# Fitting a helical minibinder to the hydrophobic face of a gp53-like domain

A β-sheet face lined with aromatic and aliphatic side chains offers plenty of surface to bury, but few directional interactions to hold a partner in register. That is the problem at this site on the putative tail fiber protein gp53-like C-terminal domain-containing protein from Pseudomonas, approached here with a 66-residue minibinder.

Target sequence: MSRADTLAANDKAVQDFVLNGEISAAEMVAGEAQGSKWLSLRRLRLGFSVSMARNGYLIFPSWLGSLILQWGRVATPTGDIEYSVSFPIAFKAELFNLQVAYGYDQARPNDGIVAQIAATTLQGFMANRNDIGSIVSVPTAYINYFAIGR

Starting binder: REMTPEERRAILARYPDATPEERVKLEMALDPLERAARDGEITVEHAELAVEILAEFLREYAREGQ

The predicted pose of the binder on its target:
């Protein structure tokens, strides 16, 4: 056996360790591996689903708890009425938390909006807009939300 | 397996630069992850990784939303 043959065998052993030791796509999606495996960025991205938009979401794989995060910014109707907001996608099992914040289109130092959530479902929530302060007109306003569930 | 109060505290302590709003979201997400780990659906180590990914996402989300 030459020295070149020994070096080639060592290169193959190292290459096999790196390539055969990576978690497979199927293992990554399932969150289960046979034996000790290393994780690459290309494999970590499997199982996540994302929509990076003003009204968007991030879905974690089941082995990371099946979390679903959703966010949005939606114009409110004018007046003191109850209205619905739909999440970009439906939660599958449970809505754990919903945070909302109202805002006007611009700063209004003598006015404010009180956020009220009347009901929640897996598909969205019911909200109410109550303007307080010097109510001379019905200004443009938005409800921002961030929701966590699974 | 059950996550101890010390483990929960240690996980959250890894994010000292989290804003109050980010910290509330991390704490709220950790609750269902603790339940999933207790029920055997995930490991505690996977729950820790999910929190780490969420923390990074929240930081990026806040930066882009500003």
């Amino acid at each position: 056996m030459s020295r070149a043959d020994t070096l080639a065998a060592n290169d193959k052993a190292v290459q096999d360790f790196v390539l055969n030791g990576e978690i497979s796509a199927a293992e990554m999606v399932a969150g289960e591996a046979q034996g000790s495996k290393w994780l690459s960025l290309r494999r970590l991205r499997l199982g996540f689903s994302v929509s990076m938009a003003r009204n968007g979401y991030l879905i974690f794989p089941s082995w990371l708890g099946s979390l679903i995060l959703q966010w949005g910014r939606v114009a409110t109707p004018t007046g003191d009425i109850e209205y619905s907001v739909s999440f970009p996608i439906a939660f599958k099992a449970e809505l754990f938390n919903l945070q909302v914040a109202y805002g006007y289109d611009q700063a209004r130092p003598n006015d404010g909006i009180v956020a009220q959530i009347a009901a929640t479902t897996l598909q969205g929530f019911m909200a109410n807009r109550n303007d307080i302060g010097s109510i001379v007109s019905v200004p443009t306003a938005y409800i921002n939300y961030f929701a966590i569930g699974r | 397996r059950e996550m101890t109060p010390e483990e929960r505290r240690a996980i959250l302590a890894r994010y000292p630069d989290a804003t109050p709003e980010e910290r509330v979201k991390l704490e709220m997400a950790l609750d269902p992850l603790e339940r999933a780990a207790r029920d055997g659906e995930i490991t505690v180590e996977h729950a820790e990784l999910a929190v780490e990914i969420l923390a990074e996402f929240l930081r990026e989300y806040a930066r882009e939303g500003q």

Every structure and every effect on binding described here comes from computation, not experiment.

The binder's helix 3 lies across target F48, L58, F60, L69 and W71, and meets the target loop bearing W63 and L64. Helix 2 covers target L67, F96, N97 and F146. Between the helices, binder E41 forms a salt bridge with target R150. Each candidate is built on the baseline, the best design so far, and compared with it.

## I53W + Y61I

In helix 3, binder I53 rests against target F48 and F60, and binder Y61 against target W71. This variant is predicted to bind worse and is dropped. No reliable pose emerges. Tryptophan may be too bulky beside the phenylalanines, though the tyrosine's loss could also contribute.

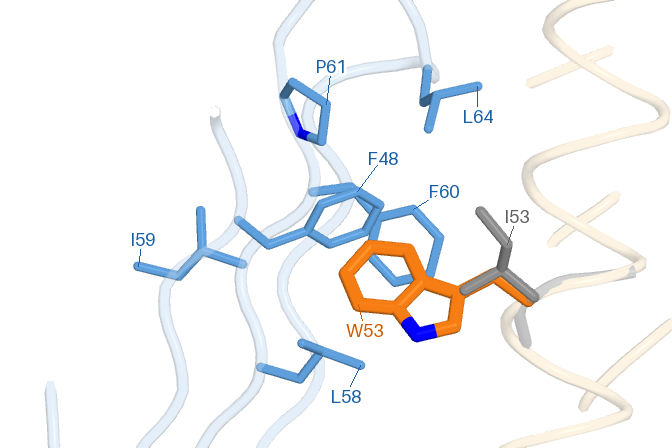
I53W overlaid on the earlier pose near target F48 and F60, with the old side chain gray, the new one orange and target residues blue. These views use one predicted model apiece and draw its polar contacts as dashes; the text goes by what most predictions agree on, which may be fewer bonds.

## K25R + I42L + L49Y

Binder K25 in helix 2 touches target F146, loop residue I42 touches target W63, and L49 in helix 3 meets target W63 and L64. With these substitutions, the complex is expected to form less readily, so the baseline stands. The binder's placement is uncertain; reshaping two neighbors of W63 may spoil the fit around that loop.

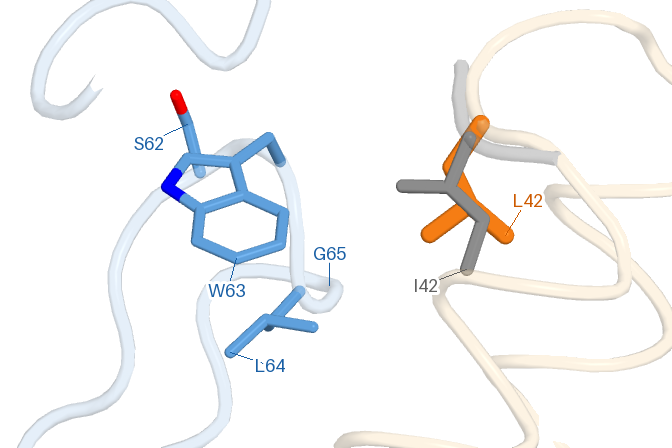
I42L superimposed on the earlier pose beside target W63 and L64.

## V24A + H46P + Y61R

Binder V24 in helix 2 grazes target Q99, while H46 and Y61 in helix 3 contact target W63 and W71, respectively. The combination seems to hurt predicted binding and is set aside. There is no dependable pose, but proline is a plausible culprit, since it lacks the amide hydrogen used in helical hydrogen bonding.

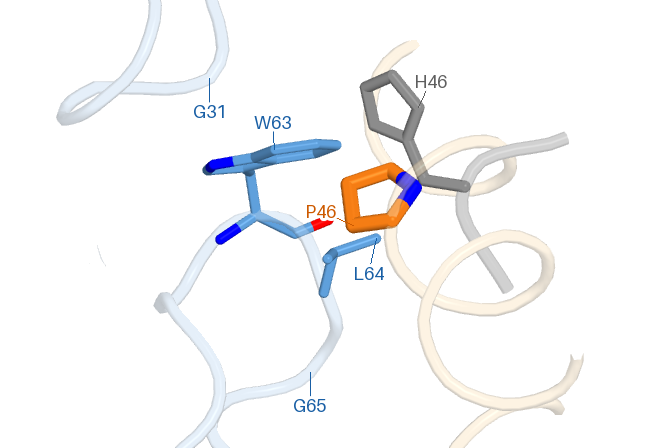
H46P laid onto the earlier pose near target W63, L64 and G65.

## P32A

Binder P32 sits in helix 2 against target F96. The alanine version is modelled as a likely better binder and becomes the baseline. A32 touches the same ring, so the contacts do not explain the gain. Alanine may let the helix settle more comfortably while keeping a small nonpolar group there.

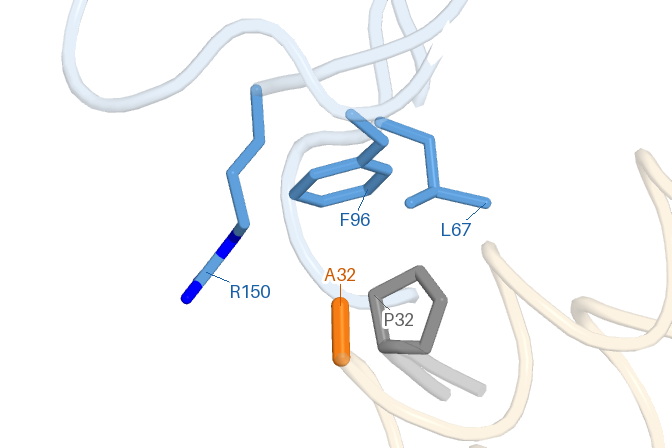
P32A with target L67, F96 and R150.

## H46I + I53L + F57V

Along helix 3, binder H46 meets target W63, I53 meets target F48 and F60, and F57 lies in the patch around target L58 and W71. This variant is predicted to bind about as well, and the baseline stays.

The pose is different: I46 skims target L64 and L67, L53 contacts target F48, L58 and F60, and V57 contacts target V50, M52 and W71. The hydrophobic face apparently accepts more than one arrangement.

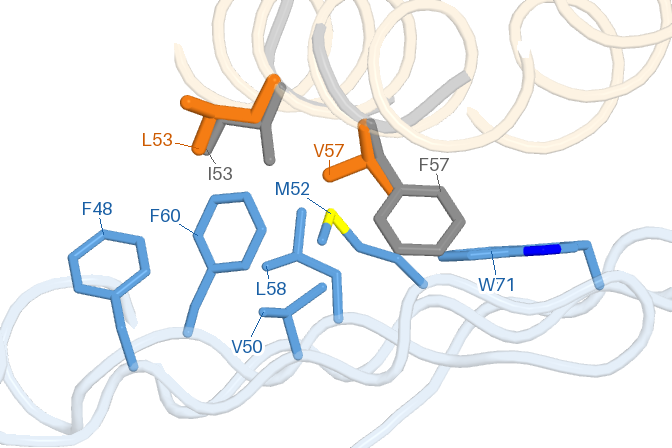
F57V and I53L near target F48, M52, F60 and W71, with the old binder laid onto the new pose.

## L33Y

Binder L33 in helix 2 leans on target L67. With tyrosine here, the complex is expected to form less readily, so leucine stays. Y33 lies against target L64 and hydrogen-bonds to its backbone, and binder I42 also reaches L64. These additions probably fail to repay the lost leucine packing and the cost of desolvating a hydroxyl.

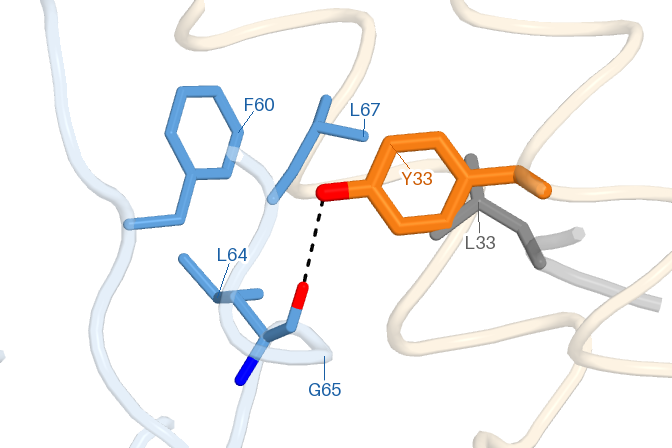
L33Y with target F60, L64 and L67.

## A36F + H46Q

Binder A36 in helix 2 only brushes target R150, and binder H46 rests on target W63. The pair seems to help predicted binding, and both are carried forward.

F36 spreads across target G65, L67, F96 and R150. Binder Q46 and I42 now contact target L64, while binder L49 loses it. The ring probably fills unused space, although its contribution cannot be separated from the glutamine's.

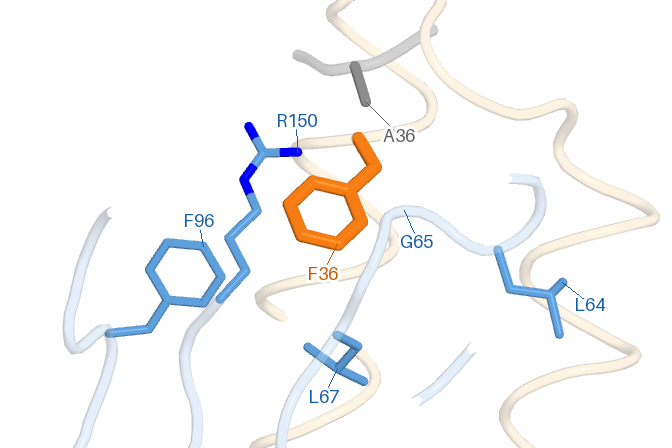
A36F among target G65, L67, F96 and R150.

## M28I + I42V + L54K

Binder M28 in helix 2 reaches target N97, Q99 and F146, I42 touches target L64, and L54 in helix 3 covers target L69. The result is modelled as a far poorer binder, with no trustworthy pose, and is discarded. Burying lysine against leucine should be costly, and the β-branched replacements may also lack reach.

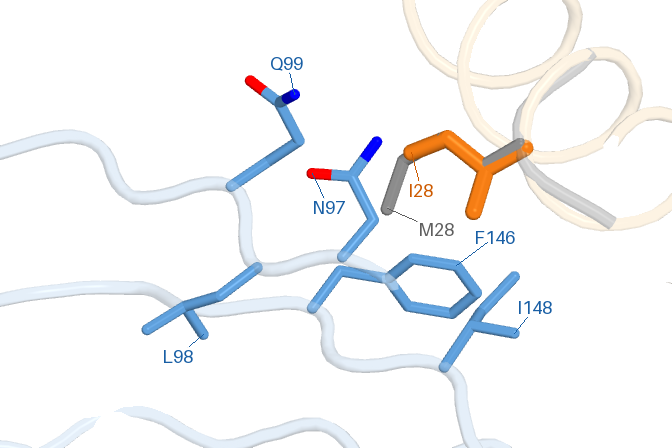
M28I overlaid on the earlier pose near target N97, Q99 and F146.

## E22Q + R35K + E64R

Binder E22 in helix 2 and E64 in helix 3 make no lasting target contact. Binder R35, in helix 2, pairs with target E94 and touches target F96, but sits near the positive target R150. This variant is predicted to bind better and becomes the baseline.

K35 loses the salt bridge and packing yet remains near R150. Binder R64 reaches target M52, and new hydrogen bonds join binder Q46 to the target W63 backbone and binder Y61 to target W71. These gains may outweigh the losses, but no substitution can be credited alone.

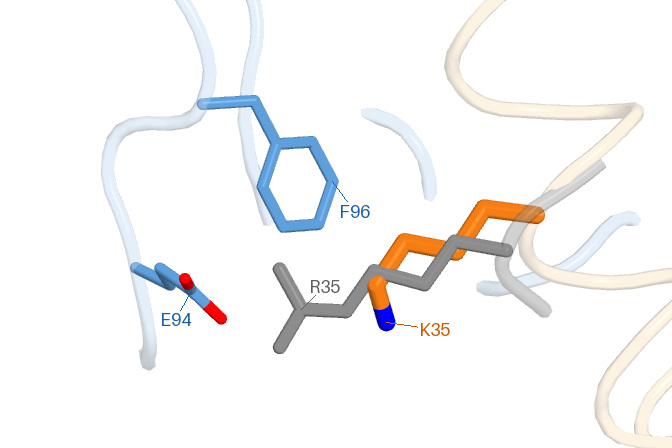
R35K with target E94 and F96.

## K25T + F57I + Q66E

Binder K25 touches target F146, F57 contacts target V50, M52, L58 and W71, and the terminal Q66 grazes target A53 and R54. After substitution, the complex is expected to form about as readily, leaving the baseline unchanged.

The binder shifts, bringing T25 to target M52 and L58 and I57 to target R45, F48 and V50. Binder M28 trades target N97 and Q99 for W71, and binder A32 trades target F96 for L69. The new packing seems to offset what is lost.

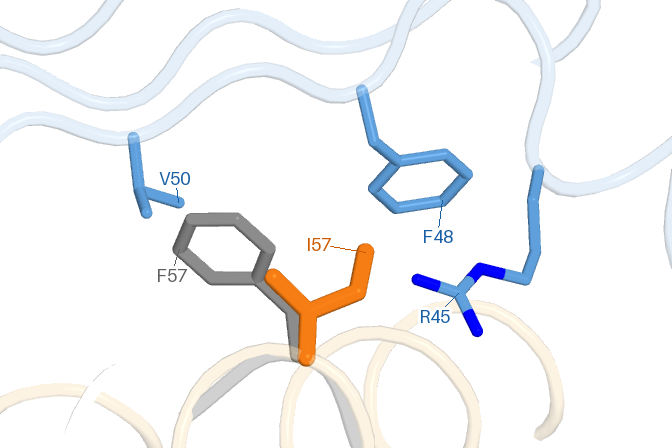
F57I near target R45, F48 and V50, with the old binder superimposed on the new pose.

## M28N + A50V + I53F

Binder M28 spans target N97, Q99, F146 and I148. In helix 3, A50 tucks against target F60 and L64, and I53 against target F48 and F60. The set seems to hurt predicted binding badly and is dropped. The pose is unreliable, but asparagine presumably sacrifices nonpolar contact, while the larger side chains may crowd F60.

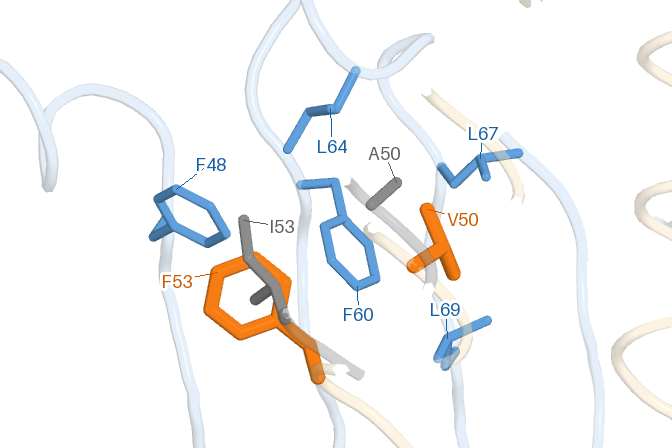
I53F and A50V with target F48, F60 and L64.

## K25A + M28T + E41Q

Binder K25 and M28 share target F146, with M28 also covering target N97, Q99 and I148, and E41 pairs with target R150. This candidate is modelled as a much poorer binder and is not kept. It has no convincing placement. Shortening two side chains while neutralizing the salt bridge plausibly leaves helix 2 poorly anchored.

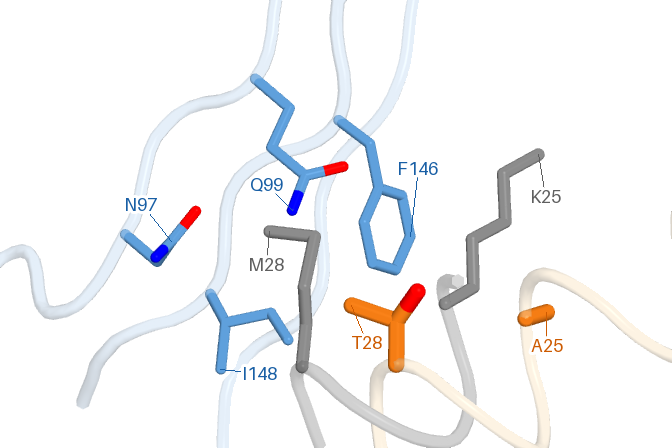
M28T and K25A with target N97, Q99, F146 and I148.

## K25G + E41V + Q66Y

Binder K25 contacts target F146, E41 bridges to target R150, and Q66 lightly touches target A53 and R54. This variant is predicted to bind worse, so the baseline holds.

Y66 lies across target M52, A53 and R54 and hydrogen-bonds to the M52 backbone. However, G25 hardly reaches F146, V41 merely brushes target G65, and binder Y61 loses its hydrogen bond to target W71. Extra contact at the terminus apparently cannot cover these losses, and glycine may also loosen the helix.

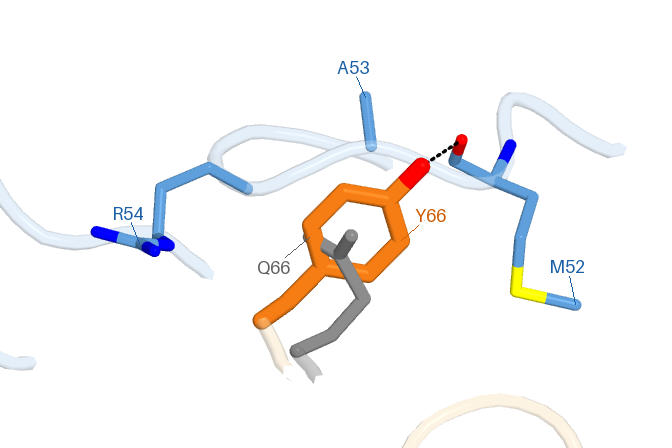
Q66Y with target M52, A53 and R54.

## F36W + A50S + F57L

Binder F36 sits among target G65, L67, F96 and R150, A50 against target F60 and L64, and F57 over target V50, M52, L58 and W71. With these substitutions, the complex is expected to form far less readily, and none is retained. Without a credible pose, an oversized indole, a buried serine hydroxyl and reduced coverage by leucine all remain possible causes.

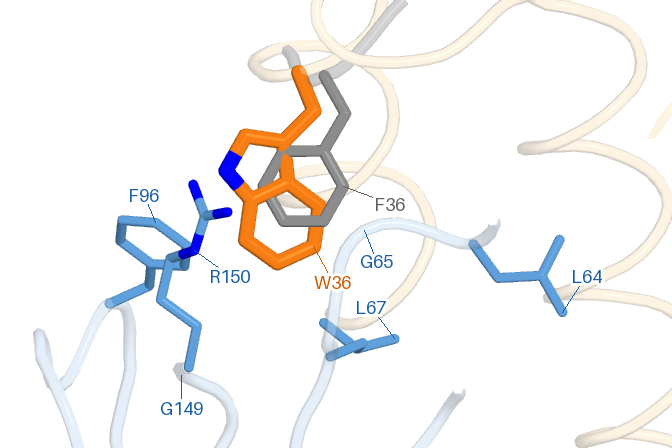
F36W among target L67, F96 and R150.

## K25I + E48D + Y61R

Binder K25 touches target F146, while E48 in helix 3 has no persistent partner. Binder Y61 contacts target M52 and W71, hydrogen-bonding to W71 and the target A53 backbone. The combination seems to help predicted binding and becomes the baseline.

I25 keeps F146, D48 stays unengaged, and R61 lies against W71 without the tyrosine's hydrogen bonds. Binder Q66 gains target M52. Isoleucine may suit a phenyl ring better than lysine does, and arginine can pair favorably with an indole, but neither effect is isolated.

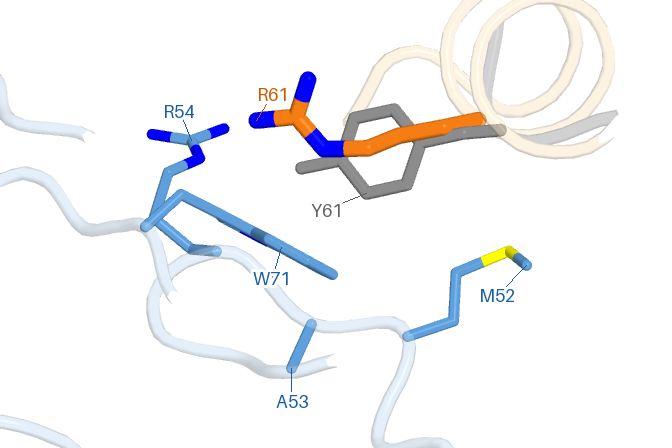
Y61R with target M52, A53 and W71.

## A29F + F36W + A50N

Binder A29 in helix 2 just reaches target L67 and I148, F36 occupies the niche by target F96 and R150, and A50 faces target F60 and L64. This candidate is modelled as a far poorer binder, cannot be placed reliably, and is rejected. Each substitution adds bulk, which may hold the helices off the sheet.

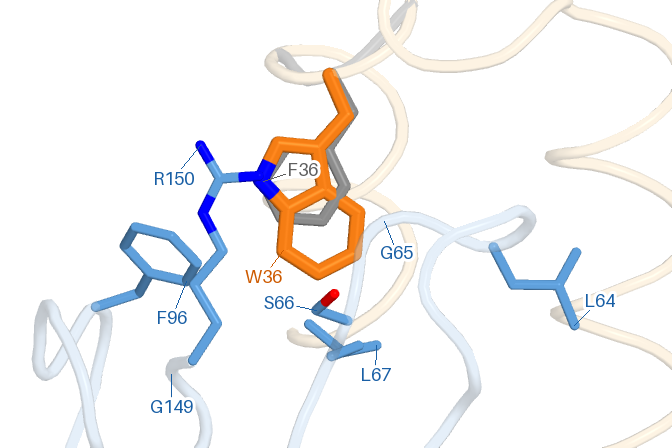
F36W laid onto the earlier pose near target L67, F96 and R150.

## F36Y

This substitution adds only a hydroxyl to the binder ring that contacts target G65, L67, F96 and R150. The variant is predicted to bind far worse, so phenylalanine stays. No pose is well defined, but the loss suggests that the niche lacks either room or a hydrogen-bond partner for that hydroxyl.

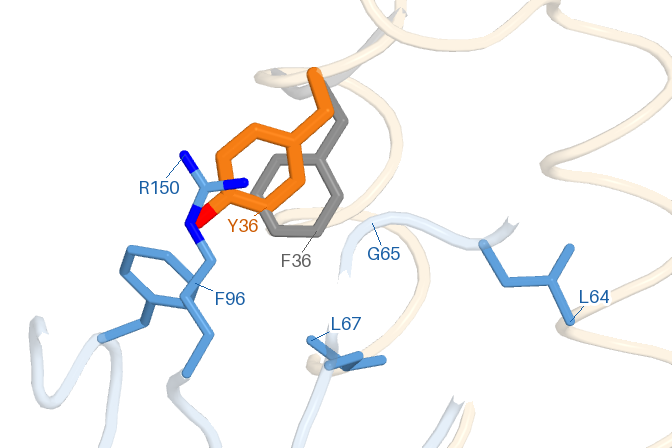
F36Y overlaid on the earlier pose among target G65, L67, F96 and R150.

## V24I + A29P + Q66H

Binder V24 now has no stable target contact, and A29 skims target L67 and I148. Binder Q66 rests on target M52 and A53 and hydrogen-bonds to the A53 backbone. Upon substitution, the complex is expected to form much less readily, and the baseline stands.

I24 remains unengaged, P29 contacts I148, and H66 keeps only the A53 packing. Proline may distort helix 2, compounding the lost terminal hydrogen bond.

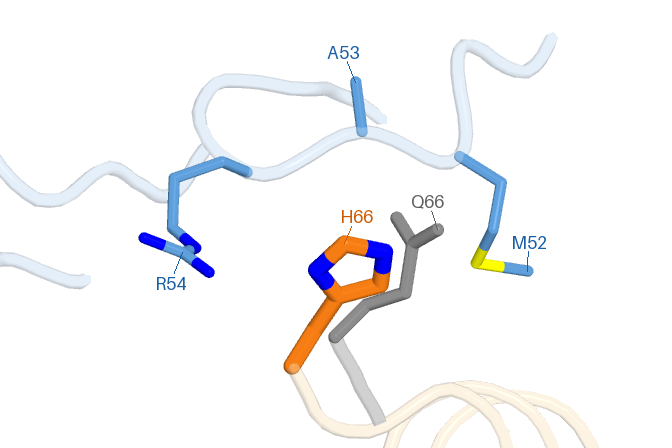
Q66H with target M52, A53 and R54.

## What this target wants from a binder

The best design carries E22Q + K25I + P32A + R35K + A36F + H46Q + E48D + Y61R + E64R. It has a confidently modelled interface and is predicted to bind far better than the start.

Final binder: REMTPEERRAILARYPDATPEQRVILEMALDALEKFARDGEITVEQADLAVEILAEFLRERARRGQ

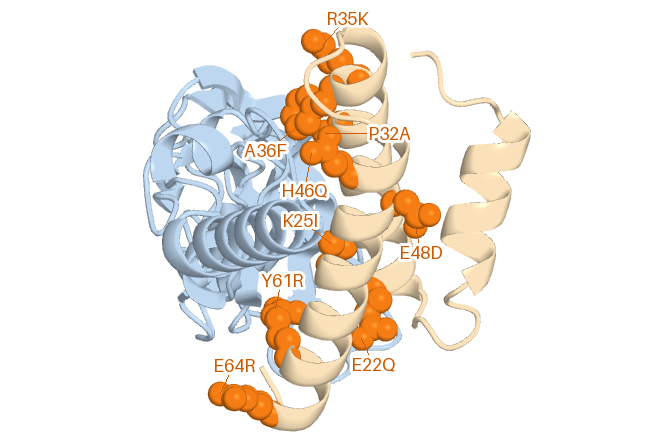
The whole final complex, with the target pale blue, the binder pale orange and side chains that differ from the start as orange spheres.

The predictions favor closely fitted nonpolar side chains. The clearest evidence comes from single substitutions in helix 2: alanine over proline at binder position 32 beside target F96, leucine over tyrosine at 33 against target L67, and phenylalanine over tyrosine at 36.

They also favor keeping the long, flexible M28 over target N97, Q99 and I148, the small A50 against target F60 and L64, and the acidic E41 opposite target R150. Every candidate altering these binder residues fares worse, though always with other substitutions present. Binder I53, L54 and F57 complete the hydrophobic cover, and some aliphatic replacements at 53 and 57 are tolerated with a change of pose.

Around the rim, the favored design places I25 on target F146, R61 on target W71 and R64 on target M52, while binder Q46 and Q66 hydrogen-bond to the target backbone. The predictions argue against prolines in the helices, extra bulk or polarity in the hydrophobic center, and giving up established anchors for added contact at the terminus.